The starting design is a 72-residue minibinder with three helices and one strand, set against an ester cyclase from Nocardia.

Target: MTPRGVLTDRAAIRERYVELFDGLTEDKFEVLSRYYGENFFIDESHWYGRATGMFLGIPGGNRPVDFRVLHVCELRDGRMSKEQVWLDTAAIMQQLAPAQ

Starting design: QSESLIEKVIEAFKKNNKNTEEVTEVEGDITVEELKELLQEALKESKSKSKELFGFLKSVIEAYAENVKRYQ

Here is the predicted structure of the unmutated complex.
């Protein structure tokens, strides 16, 4: 999964999610917070699982991984116009680093 | 304003997670039903053996639906 730039093509977006599902296997999650506004919503969760494939371009090695993920989504005329995904990539890379 | 709150929430996230990065930005024009379908199709095409979307994606879909309900 190597996100760069802006995805505006549904086929490209779908492929991004295929890569996500290829790389991770879920154990559990919890919703940490949600915020709502007239033209946006925000959702933060903590996800727990294993990196059973490639995640963020890193071979997972079937290792446990957990992270907080923030979704910031904007709406226009009741339709989602923009989605931003924020991750603690340093924490993920530390968990998926070669053995020390 | 919506931009100010968004910025504050992102800043709070960064403070709780030392080295955060925006991993992806998606621009489009999609309904909640279309998003669900897109995600389900991606799951079906993937190597995953799960029939369920990841919980944080289900959570996003729920938040989207709630926003539409509140502000439609």
């Amino acid at each position: 999964m190597t996100p760069r730039g802006v995805l505006t093509d549904r086929a490209a977006i779908r492929e991004r999610y295929v890569e996500l599902f290829d790389g991770l296997t879920e154990d559990k999650f919890e919703v940490l917070s949600r915020y709502y506004g007239e033209n946006f919503f925000i959702d933060e969760s903590h996800w727990y699982g294993r990196a059973t494939g490639m995640f963020l371009g890193i071979p997972g090695g079937n290792r446990p991984v957990d992270f907080r993920v923030l979704h910031v989504c904007e709406l226009r005329d009741g339709r989602m116009s923009k989605e931003q995904v924020w991750l603690d990539t340093a924490a993920i890379m530390q968990q998926l680093a070669p053995a020390q | 304003q919506s931009e100010s709150l968004i910025e504050k929430v992102i800043e709070a996230f960064k403070k709780n997670n030392k080295n955060t990065e925006e991993v992806t930005e998606v621009e489009g024009d999609i309904t909640v039903e279309e998003l669900k379908e897109l995600l389900q199709e991606a799951l079906k095409e993937s190597k995953s053996k799960s029939k369920e979307l990841f919980g944080f994606l289900k959570s996003v879909i729920e938040a989207y639906a709630e926003n539409v309900k509140r502000y439609q």

The binder's strand pairs with the target's backbone from Glu83 to Leu87. Its first helix lies across the target's sheet near Trp86, its second follows the target helix bearing Arg14, Tyr17 and Phe21, and its third covers the target's Arg34, Phe41 and His71. All structures and outcomes here are computed, and none comes from an assay.

## Variant 1: positions 2, 54 and 63

Once Ser2 to Asn, Phe54 to Tyr and Ala63 to Trp are introduced, the binder is predicted to be far weaker. Phe54 touches the target's Leu20, Phe21, Leu24, Glu26 and Trp47, whereas Tyr keeps only Phe21. Its hydroxyl may suit this greasy patch poorly. Trp63 adds the target's Tyr36, and Asn2 stays against the target's Phe40.

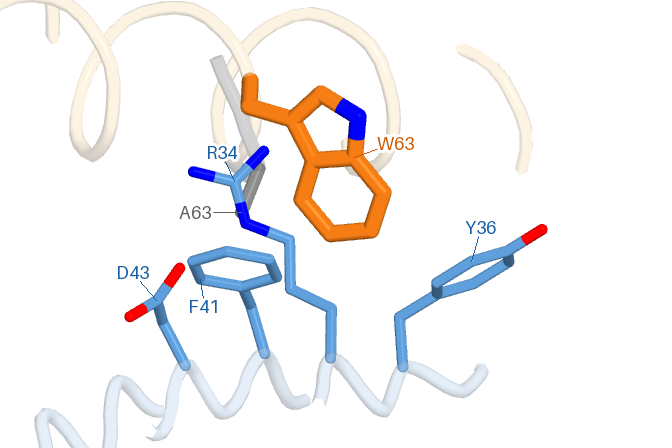
Ala63 to Trp beside the target's Arg34, Tyr36 and Phe41, with the old side chain gray, the new one orange and target residues blue. These views use one predicted model apiece and draw its polar contacts as dashes; only those that persist from model to model count as bonds in the text.

## Variant 2: positions 6, 54 and 63

With Ile6 to Phe, Phe54 to His and Ala63 to Trp, modelled binding is weaker than the current lead's, still the starting design. His54 hydrogen-bonds to the target's Leu24 backbone but loses its Trp47. Phe6 and Trp63 both reach more of the target, so extra contact alone is apparently not enough.

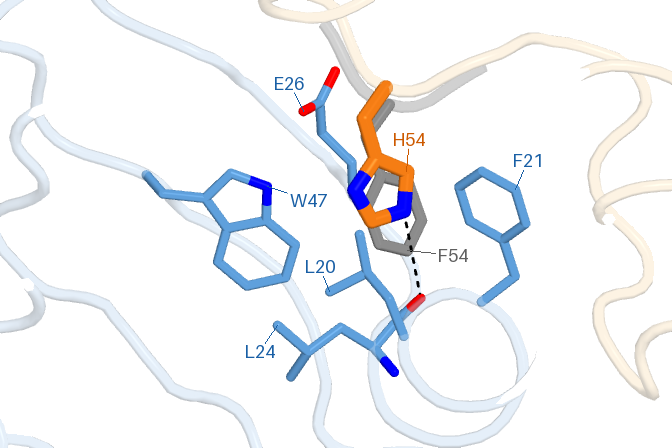
Phe54 to His among the target's Leu20, Phe21, Leu24, Glu26 and Trp47.

## Variant 3: positions 17, 46 and 63

Given Asn17 to Val, Ser46 to Lys and Ala63 to Gln, the binder is expected to grip less well. Val17 reaches the target's Arg68 and Gln63 hydrogen-bonds to its Tyr36, but Lys46, in the loop after the second helix, loses the target's Val18. The contacts single out no cause.

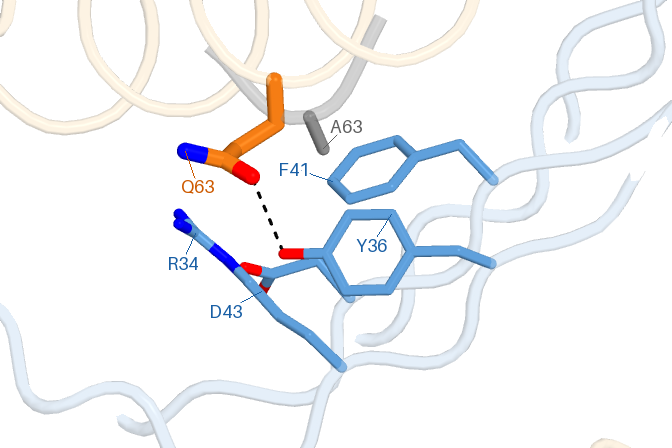
Ala63 to Gln near the target's Arg34, Tyr36, Phe41 and Asp43.

## Variant 4: positions 27, 42 and 46

With Glu27 to Phe, Ala42 to Phe and Ser46 to Phe, predicted engagement fades. Phe27 adds the target's Lys82, and Phe42 picks up the target's Val18 as Phe46 loses it. Binder Glu34 also loses its salt bridge to the target's Arg10. Large rings may crowd the two facing helices.

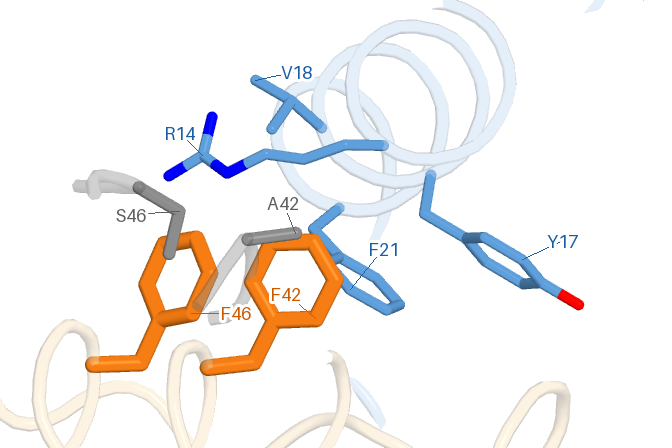
Ala42 to Phe and Ser46 to Phe by the target's Arg14, Tyr17, Val18 and Phe21, with the old binder overlaid on the new pose.

## Variant 5: positions 24, 63 and 71

Thr24 to Val, Ala63 to Lys and Tyr71 to Asp underperform the current lead in the prediction. Val24 keeps the strand pairing but lacks the hydroxyl for a hydrogen bond to the target's Arg16. Lys63 puts positive charge beside the target's Arg34, and Asp71 lets go of the target's Gly37 and Glu38. Each could contribute.

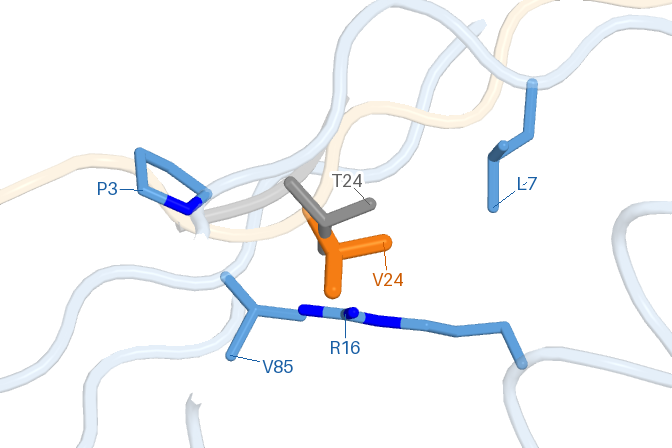
Thr24 to Val near the target's Arg16 and Val85.

## Variant 6: positions 27, 54 and 56

For Glu27 to Arg, Phe54 to Lys and Phe56 to Ile, computed binding is down. Lys54 retains only the target's Phe21, plausibly because a charged chain replaces a buried ring poorly. Arg27 sits near the target's like-charged Lys82. Ile56 keeps the old contacts with the target's Trp47, Val69 and His71.

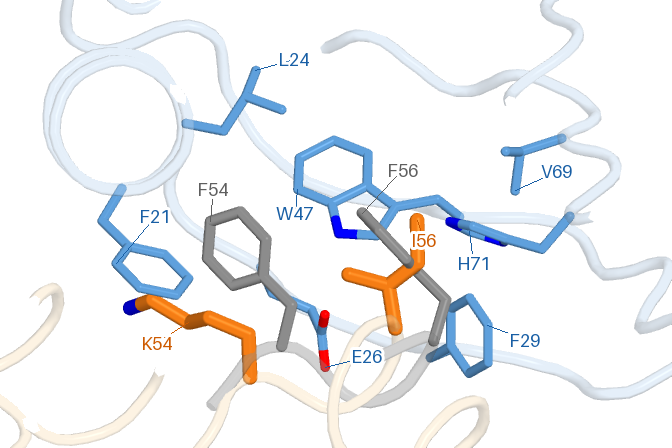
Phe56 to Ile and Phe54 to Lys around the target's Phe21, Trp47, Val69 and His71.

## Variant 7: positions 19, 46 and 59

After Asn19 to Gln, Ser46 to Ala and Ser59 to Asp, the modelled binder is weaker. Ser59 hydrogen-bonds to both Arg34 and Asp43 on the target. Asp forms a salt bridge with the first but may repel the second. Ala46 loses the target's Val18, while Gln19 adds a backbone bond to its Ala90.

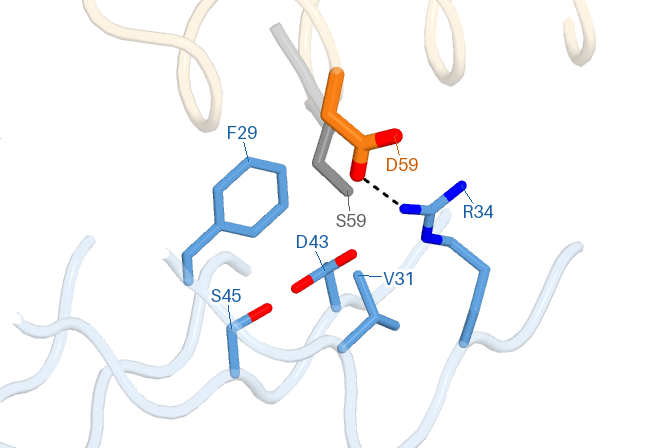
Ser59 to Asp near the target's Phe29, Arg34 and Asp43.

## Variant 8: positions 34, 46 and 64

Carrying Glu34 to Ala, Ser46 to Thr and Tyr64 to Val, the design is predicted to bind more weakly. Ala34 forfeits salt bridges to the target's Arg10 and Arg79. Val64 still touches the target's Phe41 but lacks tyrosine's reach to its Leu75 and the backbones of Gly78 and Met80. Thr46 trades the target's Val18 for a hydrogen bond to its Asp22.

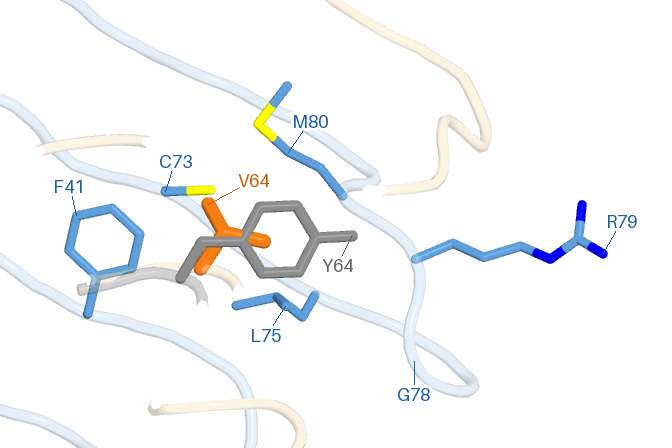
Tyr64 to Val beside the target's Phe41, Leu75, Gly78 and Met80.

## Variant 9: positions 13, 23 and 59

With Phe13 to Leu, Val23 to Ala and Ser59 to Gln, the expected grip loosens. Phe13 spreads over the target's sheet, including Arg68, Leu70 and Trp86, while Leu holds only Leu70. Ala23 loses backbone pairing with the target's Val85, and Gln59 drops the bond to its Asp43. The first two edits probably leave the sheet poorly covered.

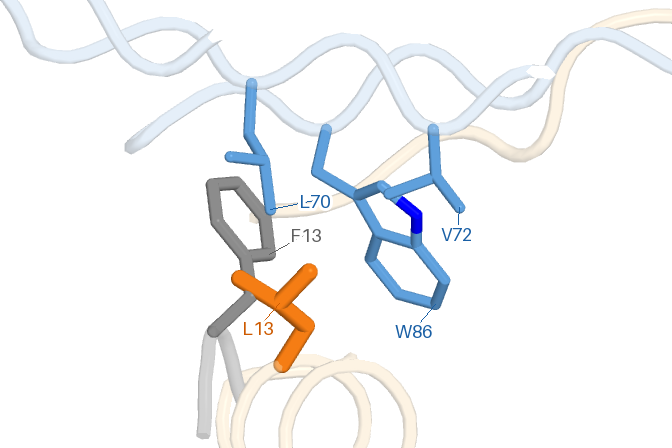
Phe13 to Leu near the target's Leu70, Val72 and Trp86, with the old binder overlaid on the new pose.

## Variant 10: positions 26, 28 and 45

With Val26 to Phe, Gly28 to Phe and Glu45 to Leu, predicted engagement intensifies, and this becomes the current lead. Phe26 extends from the target's Ile13 to its Leu7, Arg16 and Tyr17. Phe28, where there was no side chain, covers the target's Ile13 and Met80 through Glu83. Both keep their backbone bonds. The rings likely fill spare room between the target's helix and sheet, outweighing Glu45's lost salt bridge to the target's Arg14.

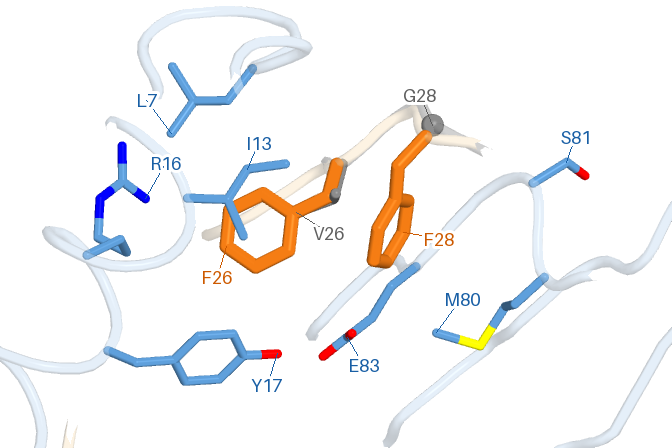
Val26 to Phe and Gly28 to Phe among the target's Leu7, Ile13, Tyr17, Met80 and Glu83.

## Variant 11: positions 5, 6 and 21

Leu5 to Glu, Ile6 to Leu and Glu21 to Leu roughly match the current lead in the model and are not kept. Glu5 only grazes the target's Phe40, while Leu6 adds its Ile42. Leu21 loses a hydrogen bond to the target's Thr89 but stays paired with its Leu87. These positions may be tolerant, or the effects may cancel.

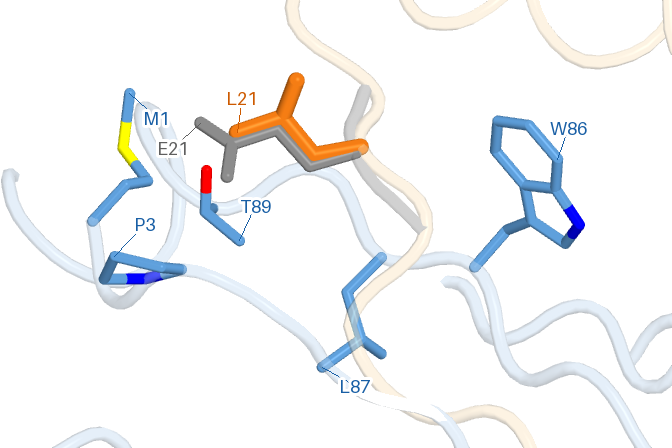
Glu21 to Leu beside the target's Leu87 and Thr89.

## Variant 12: positions 22, 63 and 71

For Glu22 to Lys, Ala63 to Thr and Tyr71 to Phe, computed binding is up, and all three join the current lead. Thr63 hydrogen-bonds to the target's Arg34 and Asp43 while touching its Tyr36 and Phe41. A small hydroxyl can both donate and accept, which suits this oppositely charged pair. Lys22 and Phe71 keep their predecessors' contacts, so Thr63 is the likeliest contributor, though it is not tested alone.

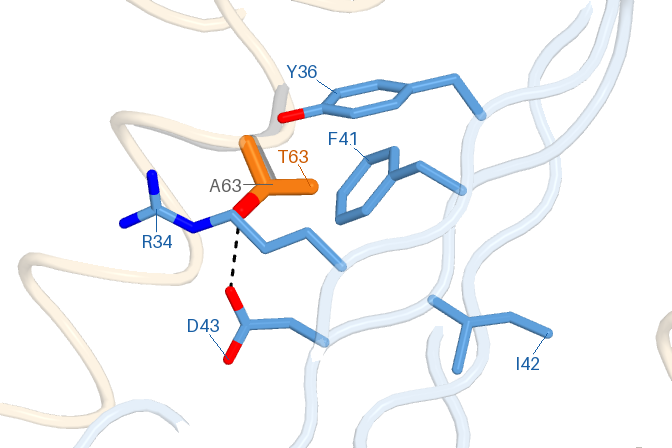
Ala63 to Thr among the target's Arg34, Tyr36, Phe41 and Asp43.

## Variant 13: positions 41, 42 and 60

Once Glu41 to Gln, Ala42 to Met and Val60 to Ser go in, the binder is predicted to be much weaker. Gln41 reduces a salt bridge with the target's Arg14 to a hydrogen bond, and Met42 loses the target's Phe21. Ser60 bonds to the target's His71 but leaves its Phe41 and Asp43, possibly opening a gap under the third helix.

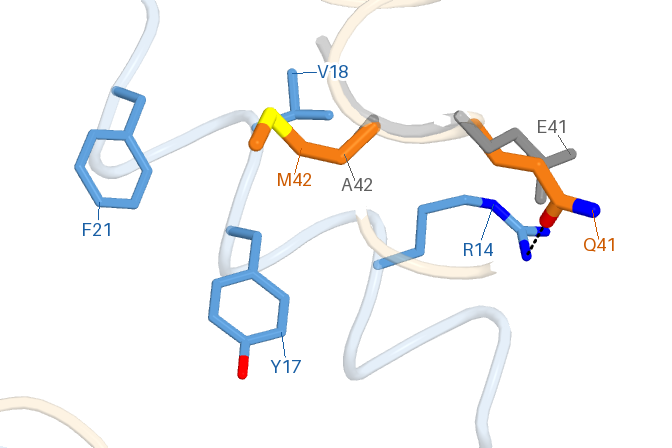
Ala42 to Met and Glu41 to Gln facing the target's Arg14, Tyr17, Val18 and Phe21.

## Variant 14: positions 26, 39 and 56

With Phe26 to Leu, Leu39 to Lys and Phe56 to Ser, modelled binding falls below the current lead's. Leu26 loses the target's Arg16, and Lys39 gains a salt bridge to its Glu83. Ser56 abandons the pocket formed by the target's Leu20, Trp47, Phe67, Val69 and His71, probably the larger cost.

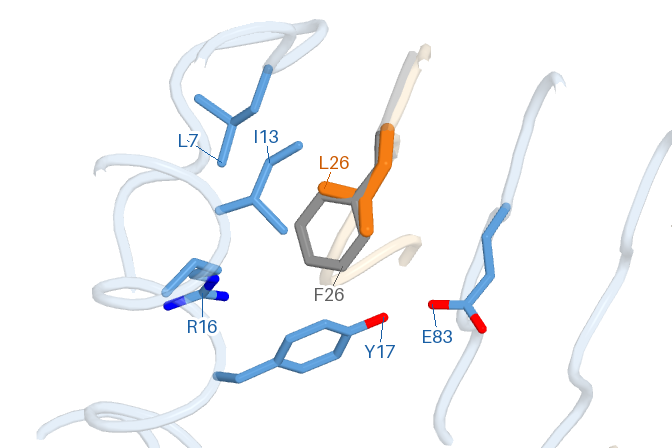
Phe26 to Leu among the target's Leu7, Ile13, Arg16, Tyr17 and Glu83.

## Variant 15: positions 28, 60 and 70

Given Phe28 to Thr, Val60 to Phe and Arg70 to Met, the binder is expected to grip far less well. Thr28 keeps its backbone bond, but its side chain covers only the target's Ile13. Phe60 reaches the target's Cys73 and Glu83 and may be too bulky for valine's place. Met70 stays on the target's Tyr36.

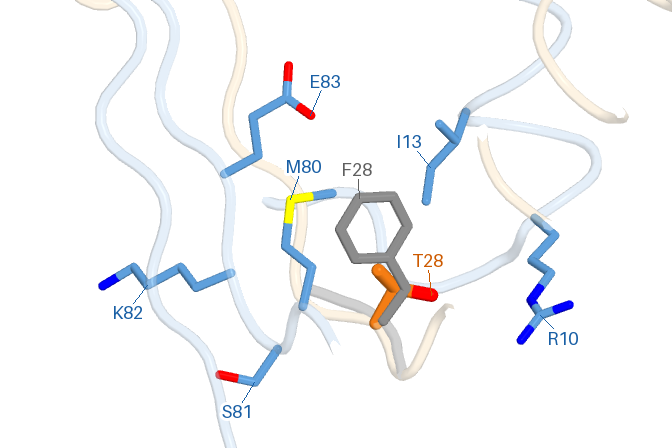
Phe28 to Thr near the target's Ile13, Met80, Ser81 and Glu83.

## Variant 16: positions 23, 39 and 57

With Val23 to Leu, Leu39 to Met and Leu57 to Arg, predicted engagement holds about steady, and the current lead stays. Leu23 preserves pairing with the target's Val85, and Met39 remains on its Tyr17. Arg57 bonds to the target's His71 and Glu83, though the cost of burying a charge may offset that.

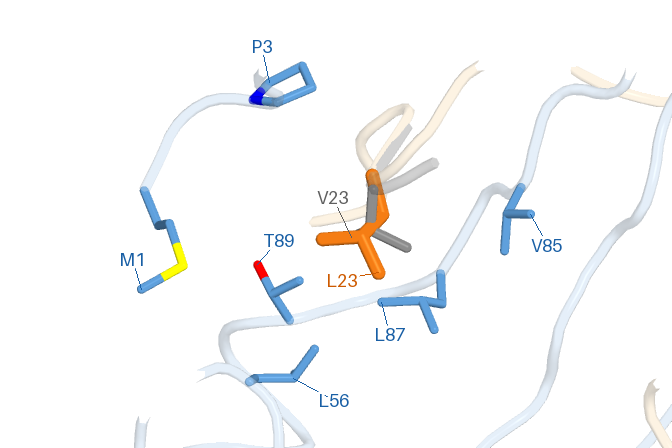
Val23 to Leu near the target's Leu56, Val85 and Leu87.

## Variant 17: positions 30, 63 and 71

Ile30 to Leu, Thr63 to Ala and Phe71 to Tyr trail the current lead in the prediction. Ala63 loses both hydrogen bonds and touches only the target's Phe41, while Tyr71 keeps the same neighbours. This supports a role for Thr63, although Leu30 also stops packing against the target's Arg10 and Met80.

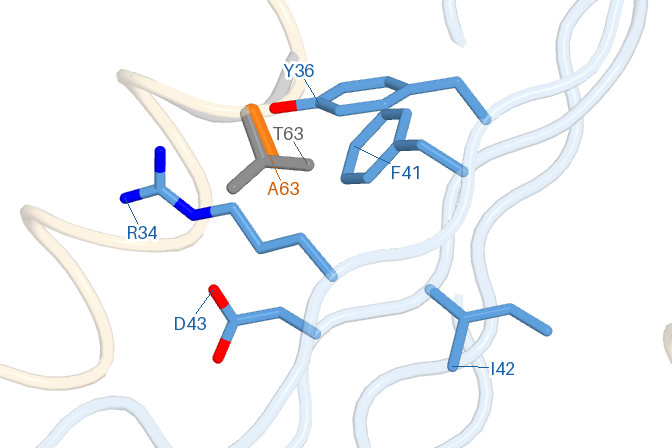
Thr63 to Ala beside the target's Arg34, Tyr36, Phe41 and Asp43.

## Variant 18: positions 41, 55 and 71

For Glu41 to Asp, Gly55 to Leu and Phe71 to Gln, computed binding drops. The shorter Asp41 hardly reaches the target's Arg14. Gln71 trades ring packing along the target's Tyr36 to Glu38 for one hydrogen bond to that stretch's backbone. Leu55 adds the target's Phe29, apparently without compensating.

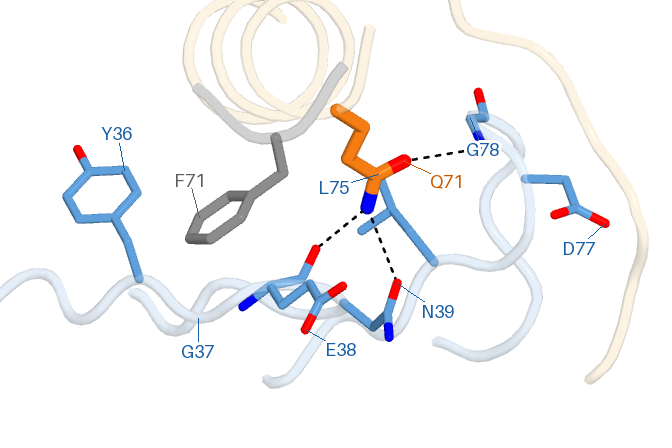
Phe71 to Gln near the target's Tyr36, Gly37 and Glu38.

## What the target favors

The best design is variant 12, which carries Glu22 to Lys, Val26 to Phe, Gly28 to Phe, Glu45 to Leu, Ala63 to Thr and Tyr71 to Phe. It is predicted to bind far better than the start, with a confidently modelled interface.

Final design: QSESLIEKVIEAFKKNNKNTEKVTEFEFDITVEELKELLQEALKLSKSKSKELFGFLKSVIETYAENVKRFQ

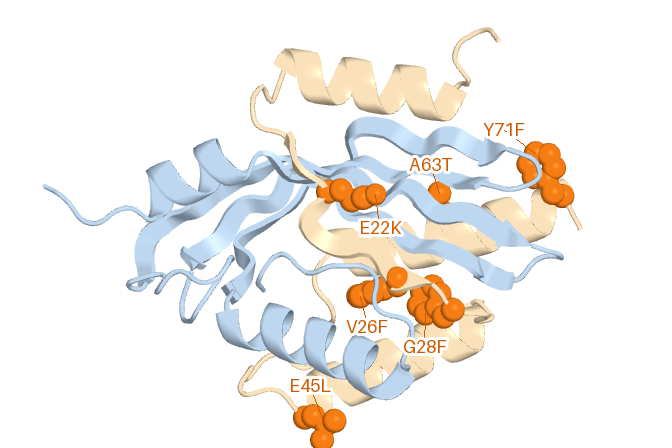
The final complex, with the target pale blue, the binder pale orange and side chains that differ from the start as orange spheres.

Because edits come in groups, each position's role is an inference. The predictions favor a binder strand paired along the target's sheet, with Phe26 and Phe28 flanking the target's Ile13. They also favor aromatic rings at binder positions 13, 54, 56, 64 and 71, and a mid-sized nonpolar side chain, valine, at 60.

Among polar groups, the predictions favor small hydroxyls at binder positions 59 and 63 for the target's Arg34 and Asp43, Thr24 for its Arg16, and glutamates at 34 and 41 for its Arg79 and Arg14. On the binder, they argue against polar replacements for Phe54, bulk at 42 or 63, replacing Ser46, and like charges beside the target's Arg34, Asp43 or Lys82.